# Variants of a minibinder against a Brevundimonas nucleotidyltransferase family protein

The target is a nucleotidyltransferase family protein from Brevundimonas.

Target sequence: MSHIDQLPENLAATFDILASAASELQDPWWVFGGAGMALSGLSEWHVPDVDVMTSPRDARRLIETLHGEAVEDPGEGLFRSQVFGQILTTPVPVEVMAQMDVRAGADWTPVIFTTRQPIALDGGTLYVPTVAEQIEKCRLFGRPKDLQRAERLATLLR

Starting binder sequence: MSIEEKLAELFVKGNEESQHIIGVFIKNNFDKKTQIKILQLLFQKAGSRKKRRQVHAQFMKALK

Here is the predicted structure of the unmutated complex.
Amino acid sequence: MSHIDQLPENLAATFDILASAASELQDPWWVFGGAGMALSGLSEWHVPDVDVMTSPRDARRLIETLHGEAVEDPGEGLFRSQVFGQILTTPVPVEVMAQMDVRAGADWTPVIFTTRQPIALDGGTLYVPTVAEQIEKCRLFGRPKDLQRAERLATLLR
Amino acid sequence: MSIEEKLAELFVKGNEESQHIIGVFIKNNFDKKTQIKILQLLFQKAGSRKKRRQVHAQFMKALK
């Protein structure tokens, strides 16, 4: 029994829909953030949306396939993305982004995933970064909630 | 029961032909915000992950 069967039903259904819609993507893609952590084993975490990273072309394709909307990113927060879209046609909202940067003071650092692990679902396959890479990204993001997430993810390595 | 809830109930209980007819009616008679509201009601009424995937697929097909 996969741990996805232990997740809230709406989140699991969202993952099924994503895996199916993403079967036609041509570039690597990842679920990350709180949803990625849940897929890696932090099932007690509340997950209000599902974050997806991919290429600009596949981000646009996924937004179109799922009848999402491109969202203007003013660049005022911690993150900015060349492509950003919101999908509300899933049980849990999905946010899709490409070429995302995270702010470090006055500077921007690209957020690049270099690992991935497949997770097989009824609708197809989805991917998450390794637990170690998710921890590294949490530390890169640096918000108090991200540092808490890094600590909780580290328990999965013990 | 609202018209949105009644349409969602009928969609979930319908076969693929009924789902298509109801989906096209929803496409033609409601704005996108209301279409999304109805889709969320489909998810609530579906009862299983497999059924949620099925109603999603049929709803998306009807919106094309």
């Amino acid at each position: 029994m996969s741990h996805i069967d232990q997740l809230p039903e709406n989140l699991a259904a969202t993952f099924d829909i994503l895996a199916s819609a993403a079967s036609e993507l041509q570039d690597p893609w990842w679920v990350f953030g709180g949803a990625g952590m849940a897929l890696s084993g932090l099932s007690e975490w509340h997950v209000p949306d599902v974050d997806v990273m991919t290429s600009p072309r596949d981000a646009r394709r996924l937004i179109e396939t799922l009848h999402g909307e491109a969202v203007e990113d003013p660049g005022e927060g911690l993150f900015r993305s060349q492509v950003f879209g919101q999908i509300l046609t899933t049980p849990v909202p999905v946010e899709v982004m490409a070429q995302m940067d995270v702010r470090a003071g006055a500077d921007w650092t690209p957020v690049i995933f270099t690992t991935r692990q497949p997770i097989a679902l009824d609708g197809g396959t989805l991917y998450v970064p390794t637990v170690a890479e998710q921890i590294e990204k949490c530390r890169l993001f640096g918000r108090p909630k991200d540092l808490q997430r890094a600590e909780r993810l580290a328990t999965l390595l013990r | 029961m609202s018209i949105e809830e009644k349409l969602a109930e009928l969609f979930v209980k319908g076969n693929e032909e009924s789902q298509h007819i109801i989906g096209v009616f929803i496409k033609n008679n409601f704005d996108k915000k209301t279409q999304i509201k109805i889709l969320q009601l489909l998810f609530q009424k579906a009862g299983s992950r497999k059924k949620r995937r099925q109603v999603h697929a049929q709803f998306m097909k009807a919106l094309k």

All structures and outcomes below are computed predictions, not measurements, and real binding may differ.

Step 1. What is the expected effect of L39I, in the binder's third helix? It is expected to enhance binding. The starting design cannot be placed reliably on the target, whereas the variant settles with I39 against target T89. Isoleucine is the same size as leucine but branches nearer the backbone, so the gain probably comes from shape. L39I becomes the baseline.

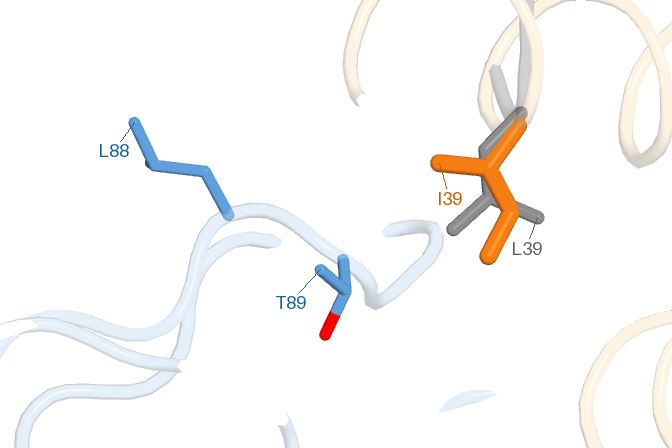
L39I beside target L88 and T89, with the old side chain in gray, the new one in orange and target residues in blue. Throughout, dashed lines are the polar contacts of just the one model drawn; the text follows the consensus of the predictions, so the two can differ.

Step 2. Do H56Q and L63T, both in the binder's fourth helix, leave affinity intact? No, predicted affinity drops sharply. In the baseline, binder H56 rests on target I17 and hydrogen-bonds to the backbone of target T89, while binder L63 lies against target H67. The variant has no dependable binding position. Losing a ring and a hydrophobic side chain may loosen both sites, but the edits cannot be judged separately. Neither is kept.

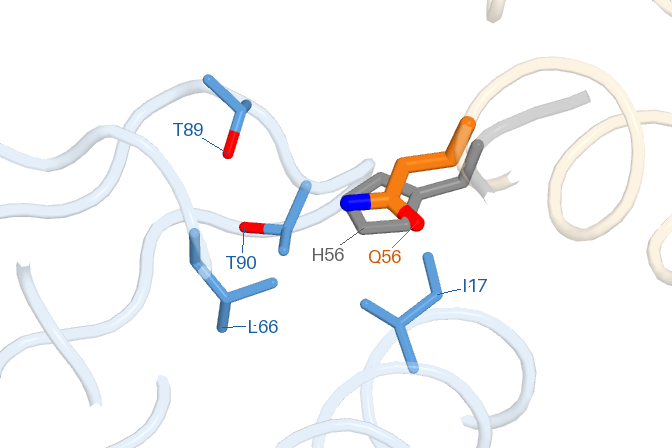
H56Q with target I17, L66, T89 and T90.

Step 3. What is the binding consequence of R49Y, in the binder's fourth helix? Predicted binding is reduced. Binder R49 forms salt bridges with target D5 and D16 and lies across target A12 and A13. With tyrosine, the binder's placement becomes uncertain, plausibly because a neutral ring cannot replace a positive charge between two acids. R49 stays.

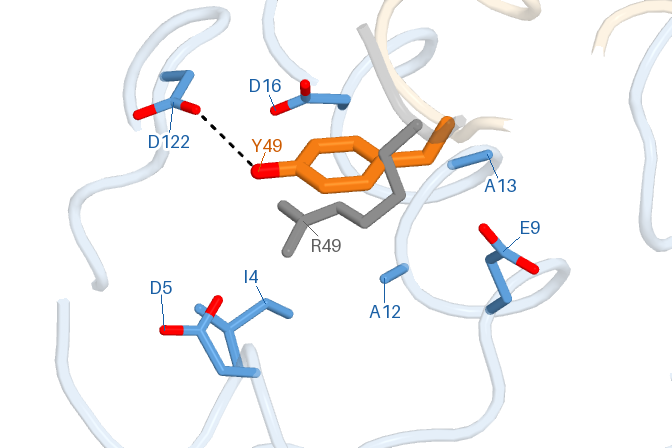
R49Y among target D5, E9, A12, A13 and D16.

Step 4. Does R53I, one helical turn along, help or harm binding? Neither, really, according to the prediction. Binder R53 touches target D122, while I53 lies against target A13 and D16 instead. The new packing may roughly repay what the arginine provides. The baseline is unchanged.

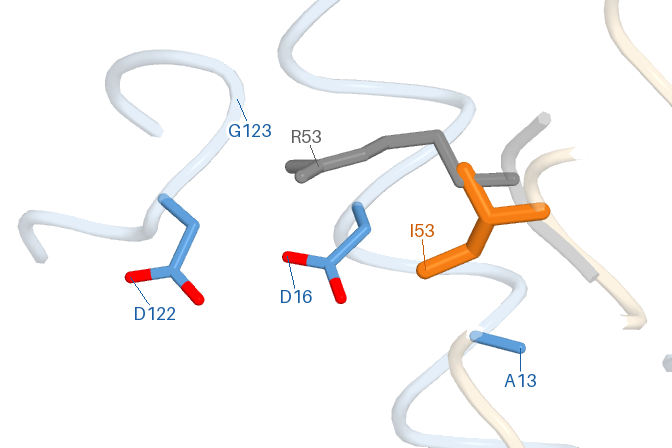
R53I with target A13, D16, D122 and G123.

Step 5. Would R53V be preferred over the baseline for engaging the target? Yes, it is predicted to bind far better. Valine also trades target D122 for target A13 and D16, and binder R52 gains a contact with target N10. Since isoleucine reaches the same partners without benefit, those partners alone do not explain the gain. Perhaps valine, one carbon smaller, lets the helices sit together more comfortably. R53V joins the baseline.

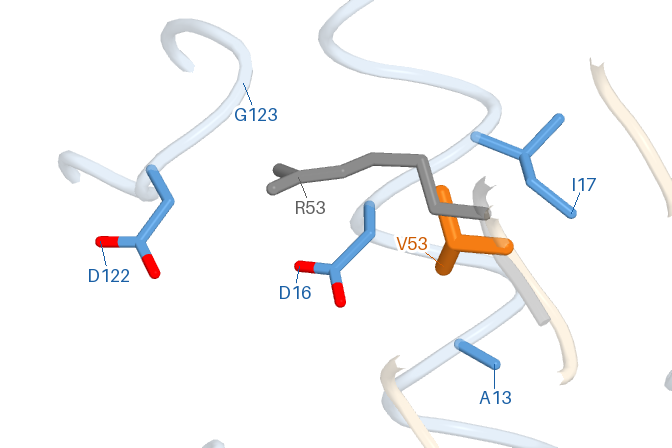
R53V with target A13, D16, I17 and D122.

Step 6. What effect should F43L, in the binder's third helix, have on binding? It is expected to diminish binding greatly. The ring of binder F43 spans T89, T90 and P91 in a target loop, and leucine loses touch with T89. Binder K32 and Q35 pick up contacts with target H67, but on this baseline these apparently do not make up for the ring. F43 is retained.

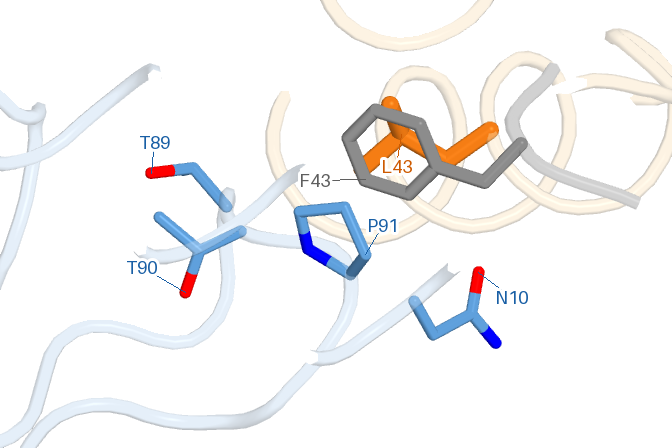
F43L near target N10, T89, T90 and P91.

Step 7. Is affinity preserved when F43M and V53L are made together? No, predicted affinity drops. Binder M43 keeps target T90 and P91 but loses T89, and binder L53 leaves target A13 for I17 while still touching D16. Binder R49 loses its salt bridge to target D5, and binder R52 shifts its packing from target N10 to E9. Either edit could be responsible, and neither is carried forward.

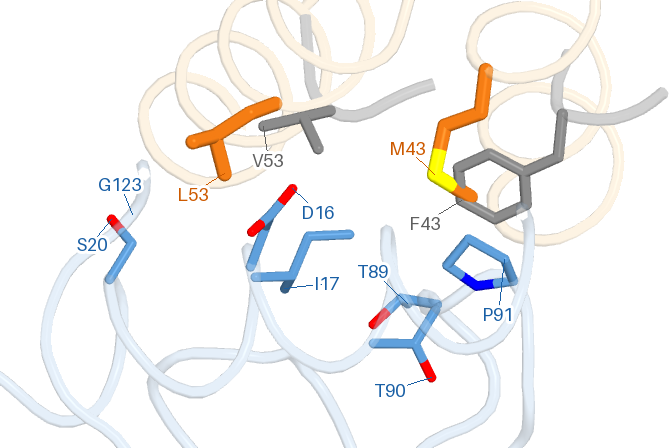
F43M and V53L with target D16, I17, T89, T90 and P91.

Step 8. What does V53A mean for binding to the target? Modelled binding is much reduced. Binder V53 sits against target A13 and D16, whereas alanine makes no lasting contact. Binder R49 gains packing against target D16, but binder R52 stops packing against target N10. Alanine seems too short to fill the space between the helices, so V53 stays.

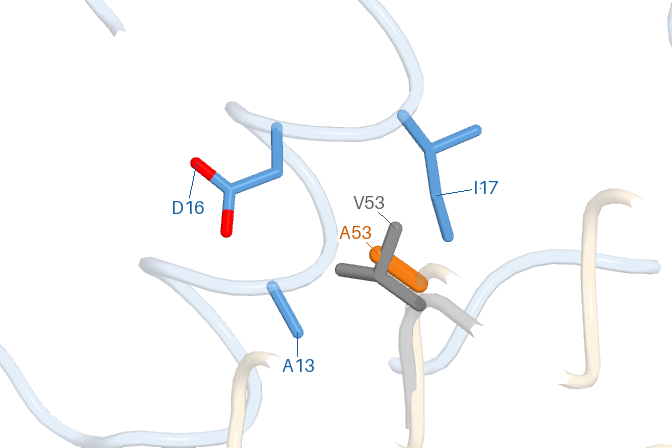
V53A facing target A13, D16 and I17.

Step 9. Does R49Y help or harm now that the baseline carries V53? It harms predicted binding severely. This time the variant can be placed: Y49 lies along target E9, A12, A13 and D16, with a backbone hydrogen bond to E9. The salt bridges to target D5 and D16 are gone, however, and binder R52 leaves target A13. A new bridge from binder K50 to target D122 does not rescue it, which suggests that the location of the charge matters. R49 remains.

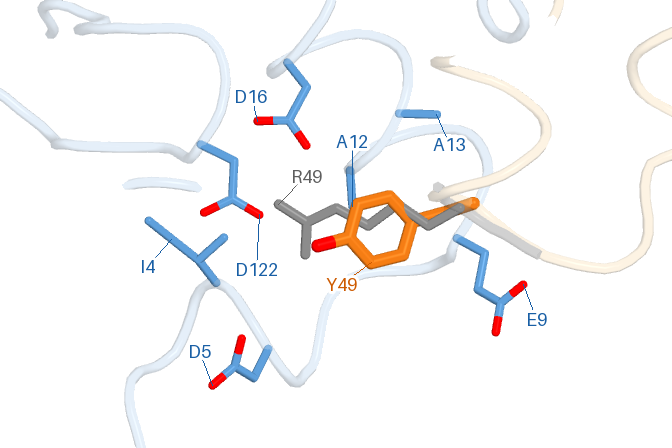
R49Y with target D5, E9, A12, A13, D16 and D122.

Step 10. Would R49M be preferred over the baseline? No, the baseline is predicted to bind far better. Methionine resembles the long, flexible stem of arginine but has no charge to offer target D5 and D16, and the variant finds no well-defined position on the target. Length alone appears insufficient here, and the edit is set aside.

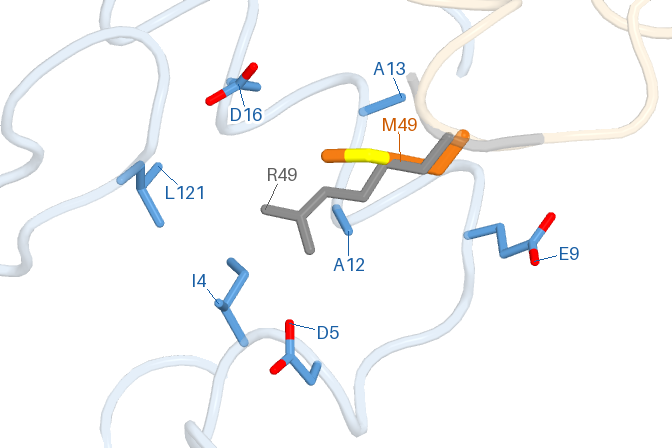
R49M among target D5, E9, A12, A13 and D16.

Step 11. What is the expected effect of R52M, in the binder's fourth helix? It is expected to enhance binding. Binder R52 has a salt bridge with target E9, a hydrogen bond to target N10, and packing against N10 and A13. Methionine gives up the polar bonds but nestles among target E9, N10, A13 and P91. A flexible nonpolar side chain that reaches both the target's helix and its loop seems worth more here than a charge pair. R52M enters the baseline.

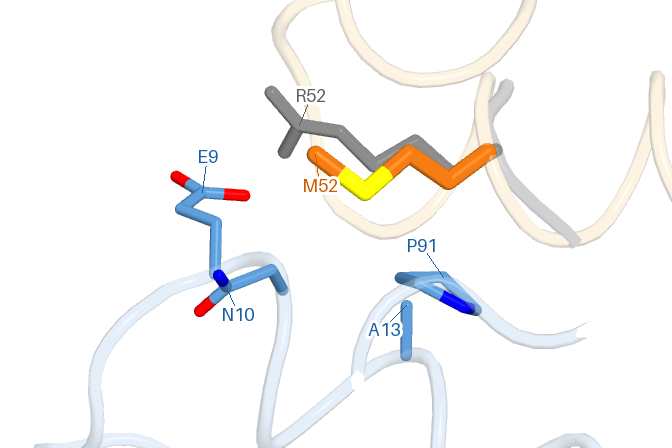
R52M with target E9, N10, A13 and P91.

Step 12. Do M52N and V53H leave affinity intact? No, computed affinity falls steeply. The short, polar N52 of the binder only grazes target A13 and P91, where methionine packs. Binder H53 loses target A13, lying against target D16 and I17 and hydrogen-bonding to target S20. Poorer nonpolar cover over A13 is a likely cost, though each edit's share is unknown. Both are dropped.

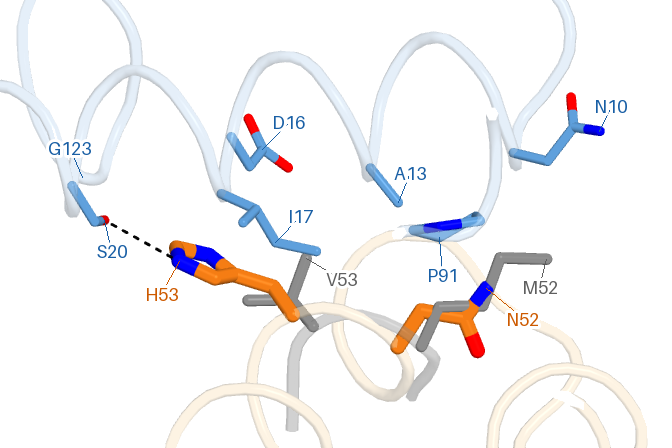
M52N and V53H with target A13, D16, I17, S20 and P91.

Step 13. What is the binding consequence of R49A combined with M52R? Predicted binding is greatly reduced. Binder A49 keeps a backbone hydrogen bond to target E9 and some packing, but cannot bridge to target D5 or D16. Binder R52 offers only a hydrogen bond to target N10, and binder V53 loses target D16. M52R undoes the gain of step 11, and the missing charge at position 49 probably adds to the loss. The baseline stands.

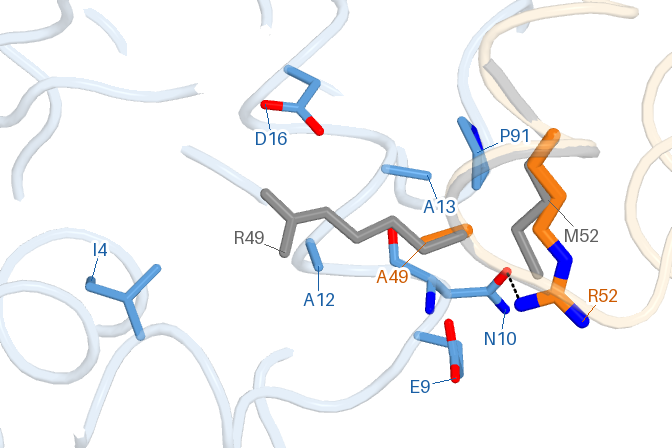
R49A and M52R with target E9, N10, A13, D16 and P91.

Step 14. Does pairing R49P with M52R help or harm? It harms predicted binding by a wide margin. Binder P49 touches only target E9, and binder V53 again loses target D16. Binder R52 makes polar bonds to target E9 and N10 in place of methionine's packing. Proline may also disturb the helix, but step 13 fares badly without it, so that explanation is not required. Neither edit is kept.

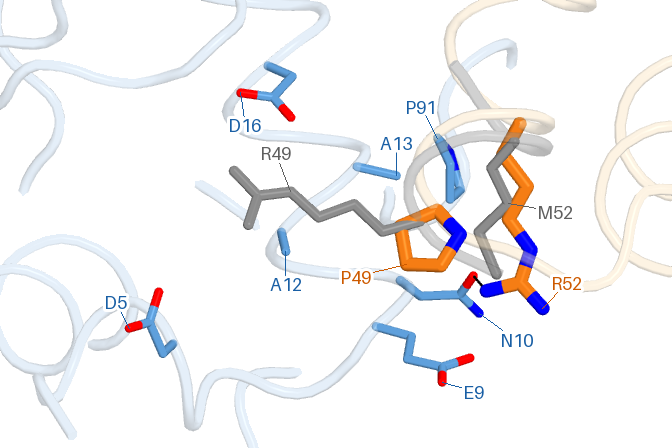
R49P and M52R with target D5, E9, N10, D16 and P91.

Step 15. Would a variant with E16P, in the binder's second helix, and F59M, in its fourth, be preferred over the baseline? Yes, it is predicted to bind better. Neither position holds a consistent contact with the target before or after, so the contacts do not explain the result. An effect on the binder's own fold is possible, from either edit or both. Both join the baseline.

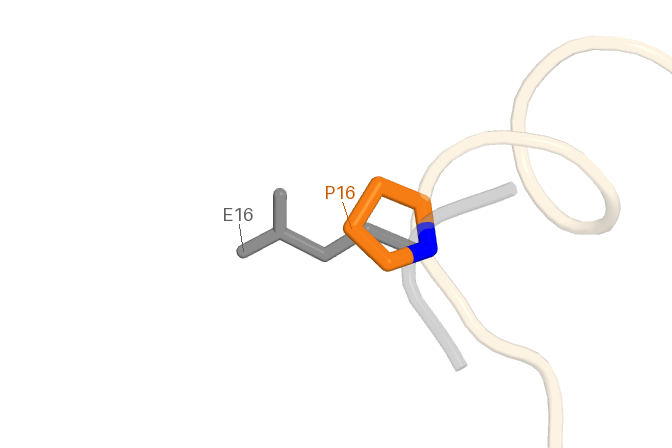
E16P on the binder, with no target residue near enough to draw.

Step 16. How is L42M, in the binder's third helix, expected to affect binding? It is expected to have essentially no effect. Neither side chain engages the target steadily. Elsewhere, binder R49 gains a backbone hydrogen bond to target E9 while binder H56 loses its bond to the backbone of target T89, changes that may offset each other. L42 stays.

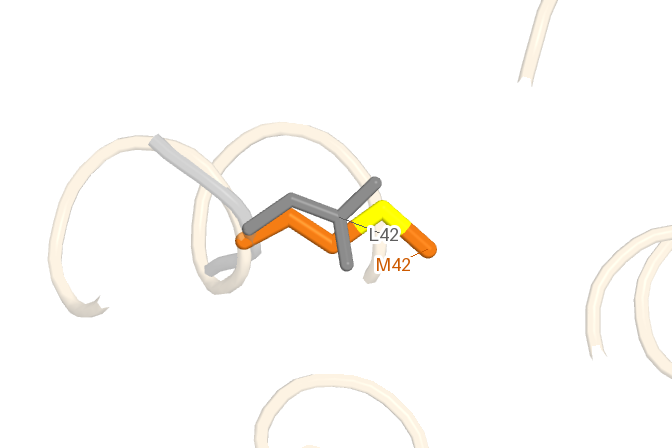
L42M on the binder, with no target residue close enough to appear.

Step 17. Does affinity hold up under K32Q and M60Y, in the binder's third and fourth helices? No, predicted affinity drops a long way. Binder K32 hydrogen-bonds to the backbone of target G68, whereas Q32 merely brushes target H67. Binder M60 fits among target L66, H67 and T89, while Y60 meets target T65 and H67. Binder H56 also loses its bond to target T89. The rigid ring may fit poorly, but the edits are not tested apart. Both are discarded.

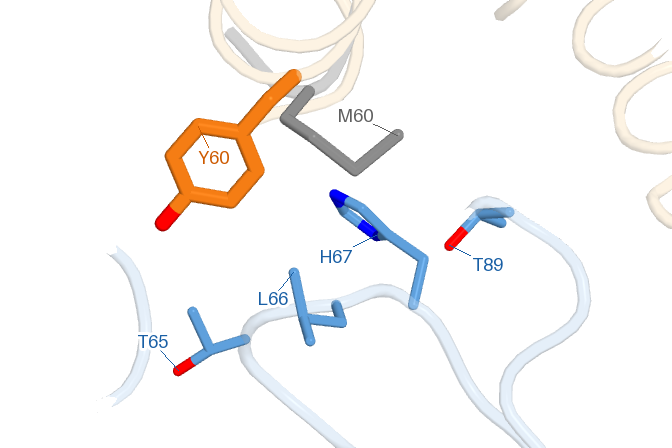
M60Y with target T65, L66, H67 and T89.

Step 18. What is the consequence of F43L on the present baseline? Predicted binding is about unaltered. Leucine again loses target T89, as does binder M60, and binder Q40 loses its bond to the backbone of target T90. In return, binder I36 reaches T89, and binder K32 and Q35 engage target H67. The contrast with step 6 suggests that the ring's value depends on the rest of the binder, with I36 perhaps compensating here. The baseline keeps F43.

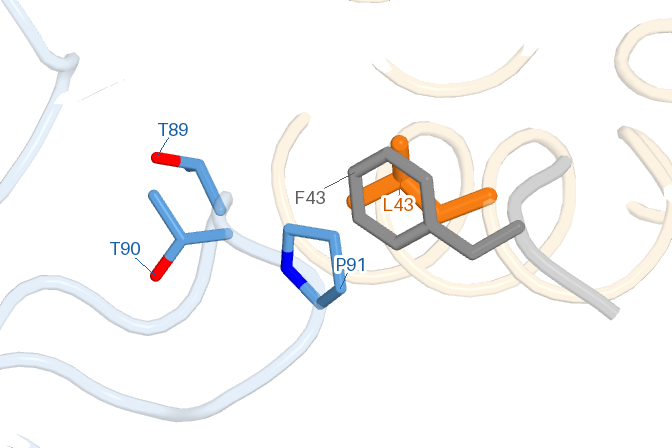
F43L beside target T89, T90 and P91.

Step 19. Do F43L and M52H together help or harm? They harm modelled binding heavily. In the baseline, binder F43 and M52 both touch target P91, and with both replaced the binder has no reliable placement. Since F43L alone is tolerated on this baseline, the loss points to M52H, by itself or in combination. A stiff, polar ring is probably a poor substitute for methionine. Neither edit is adopted.

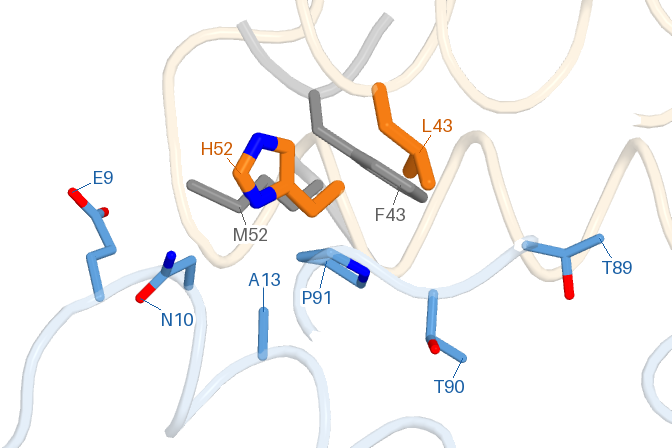
F43L and M52H with target E9, N10, A13, T89, T90 and P91.

The best design overall is that of step 15, which carries E16P, L39I, R52M, R53V and F59M. It is predicted to bind far better than the start, with a confidently modelled interface.

Final binder sequence: MSIEEKLAELFVKGNPESQHIIGVFIKNNFDKKTQIKIIQLLFQKAGSRKKMVQVHAQMMKALK

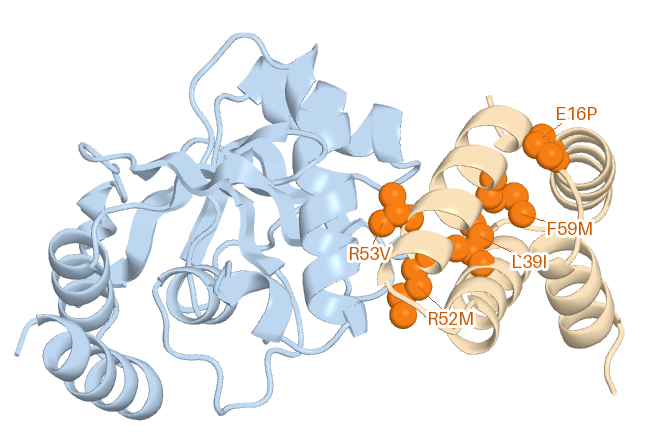
The final complex, with the target in pale blue, the binder in pale orange and side chains that differ from the start as orange spheres.

Against the target's helical surface from D5 to I17, the predictions favor one well-placed positive charge next to closely fitted nonpolar side chains. Binder position 49 does best as arginine, bridging target D5 and D16. Binder position 52 favors methionine, which reaches from target E9, N10 and A13 across to P91. Binder position 53 favors valine against target A13 and D16, ahead of both the smaller alanine and the larger isoleucine.

Along the target loop from L88 to P91, the favored binder supplies hydrophobic packing from I36, I39 and F43, with Q40 and H56 hydrogen-bonding to the target backbone. Binder M60 and L63 cover target H67, and binder K32 bonds to the backbone of target G68. Of these binder positions, only 39 and 43 are tested singly.

The predictions argue against removing the charge at binder position 49, putting polar side chains at 52, or making the paired edits H56Q with L63T and K32Q with M60Y. Phenylalanine is the safer choice at binder position 43, where leucine is tolerated on one baseline and costly on another.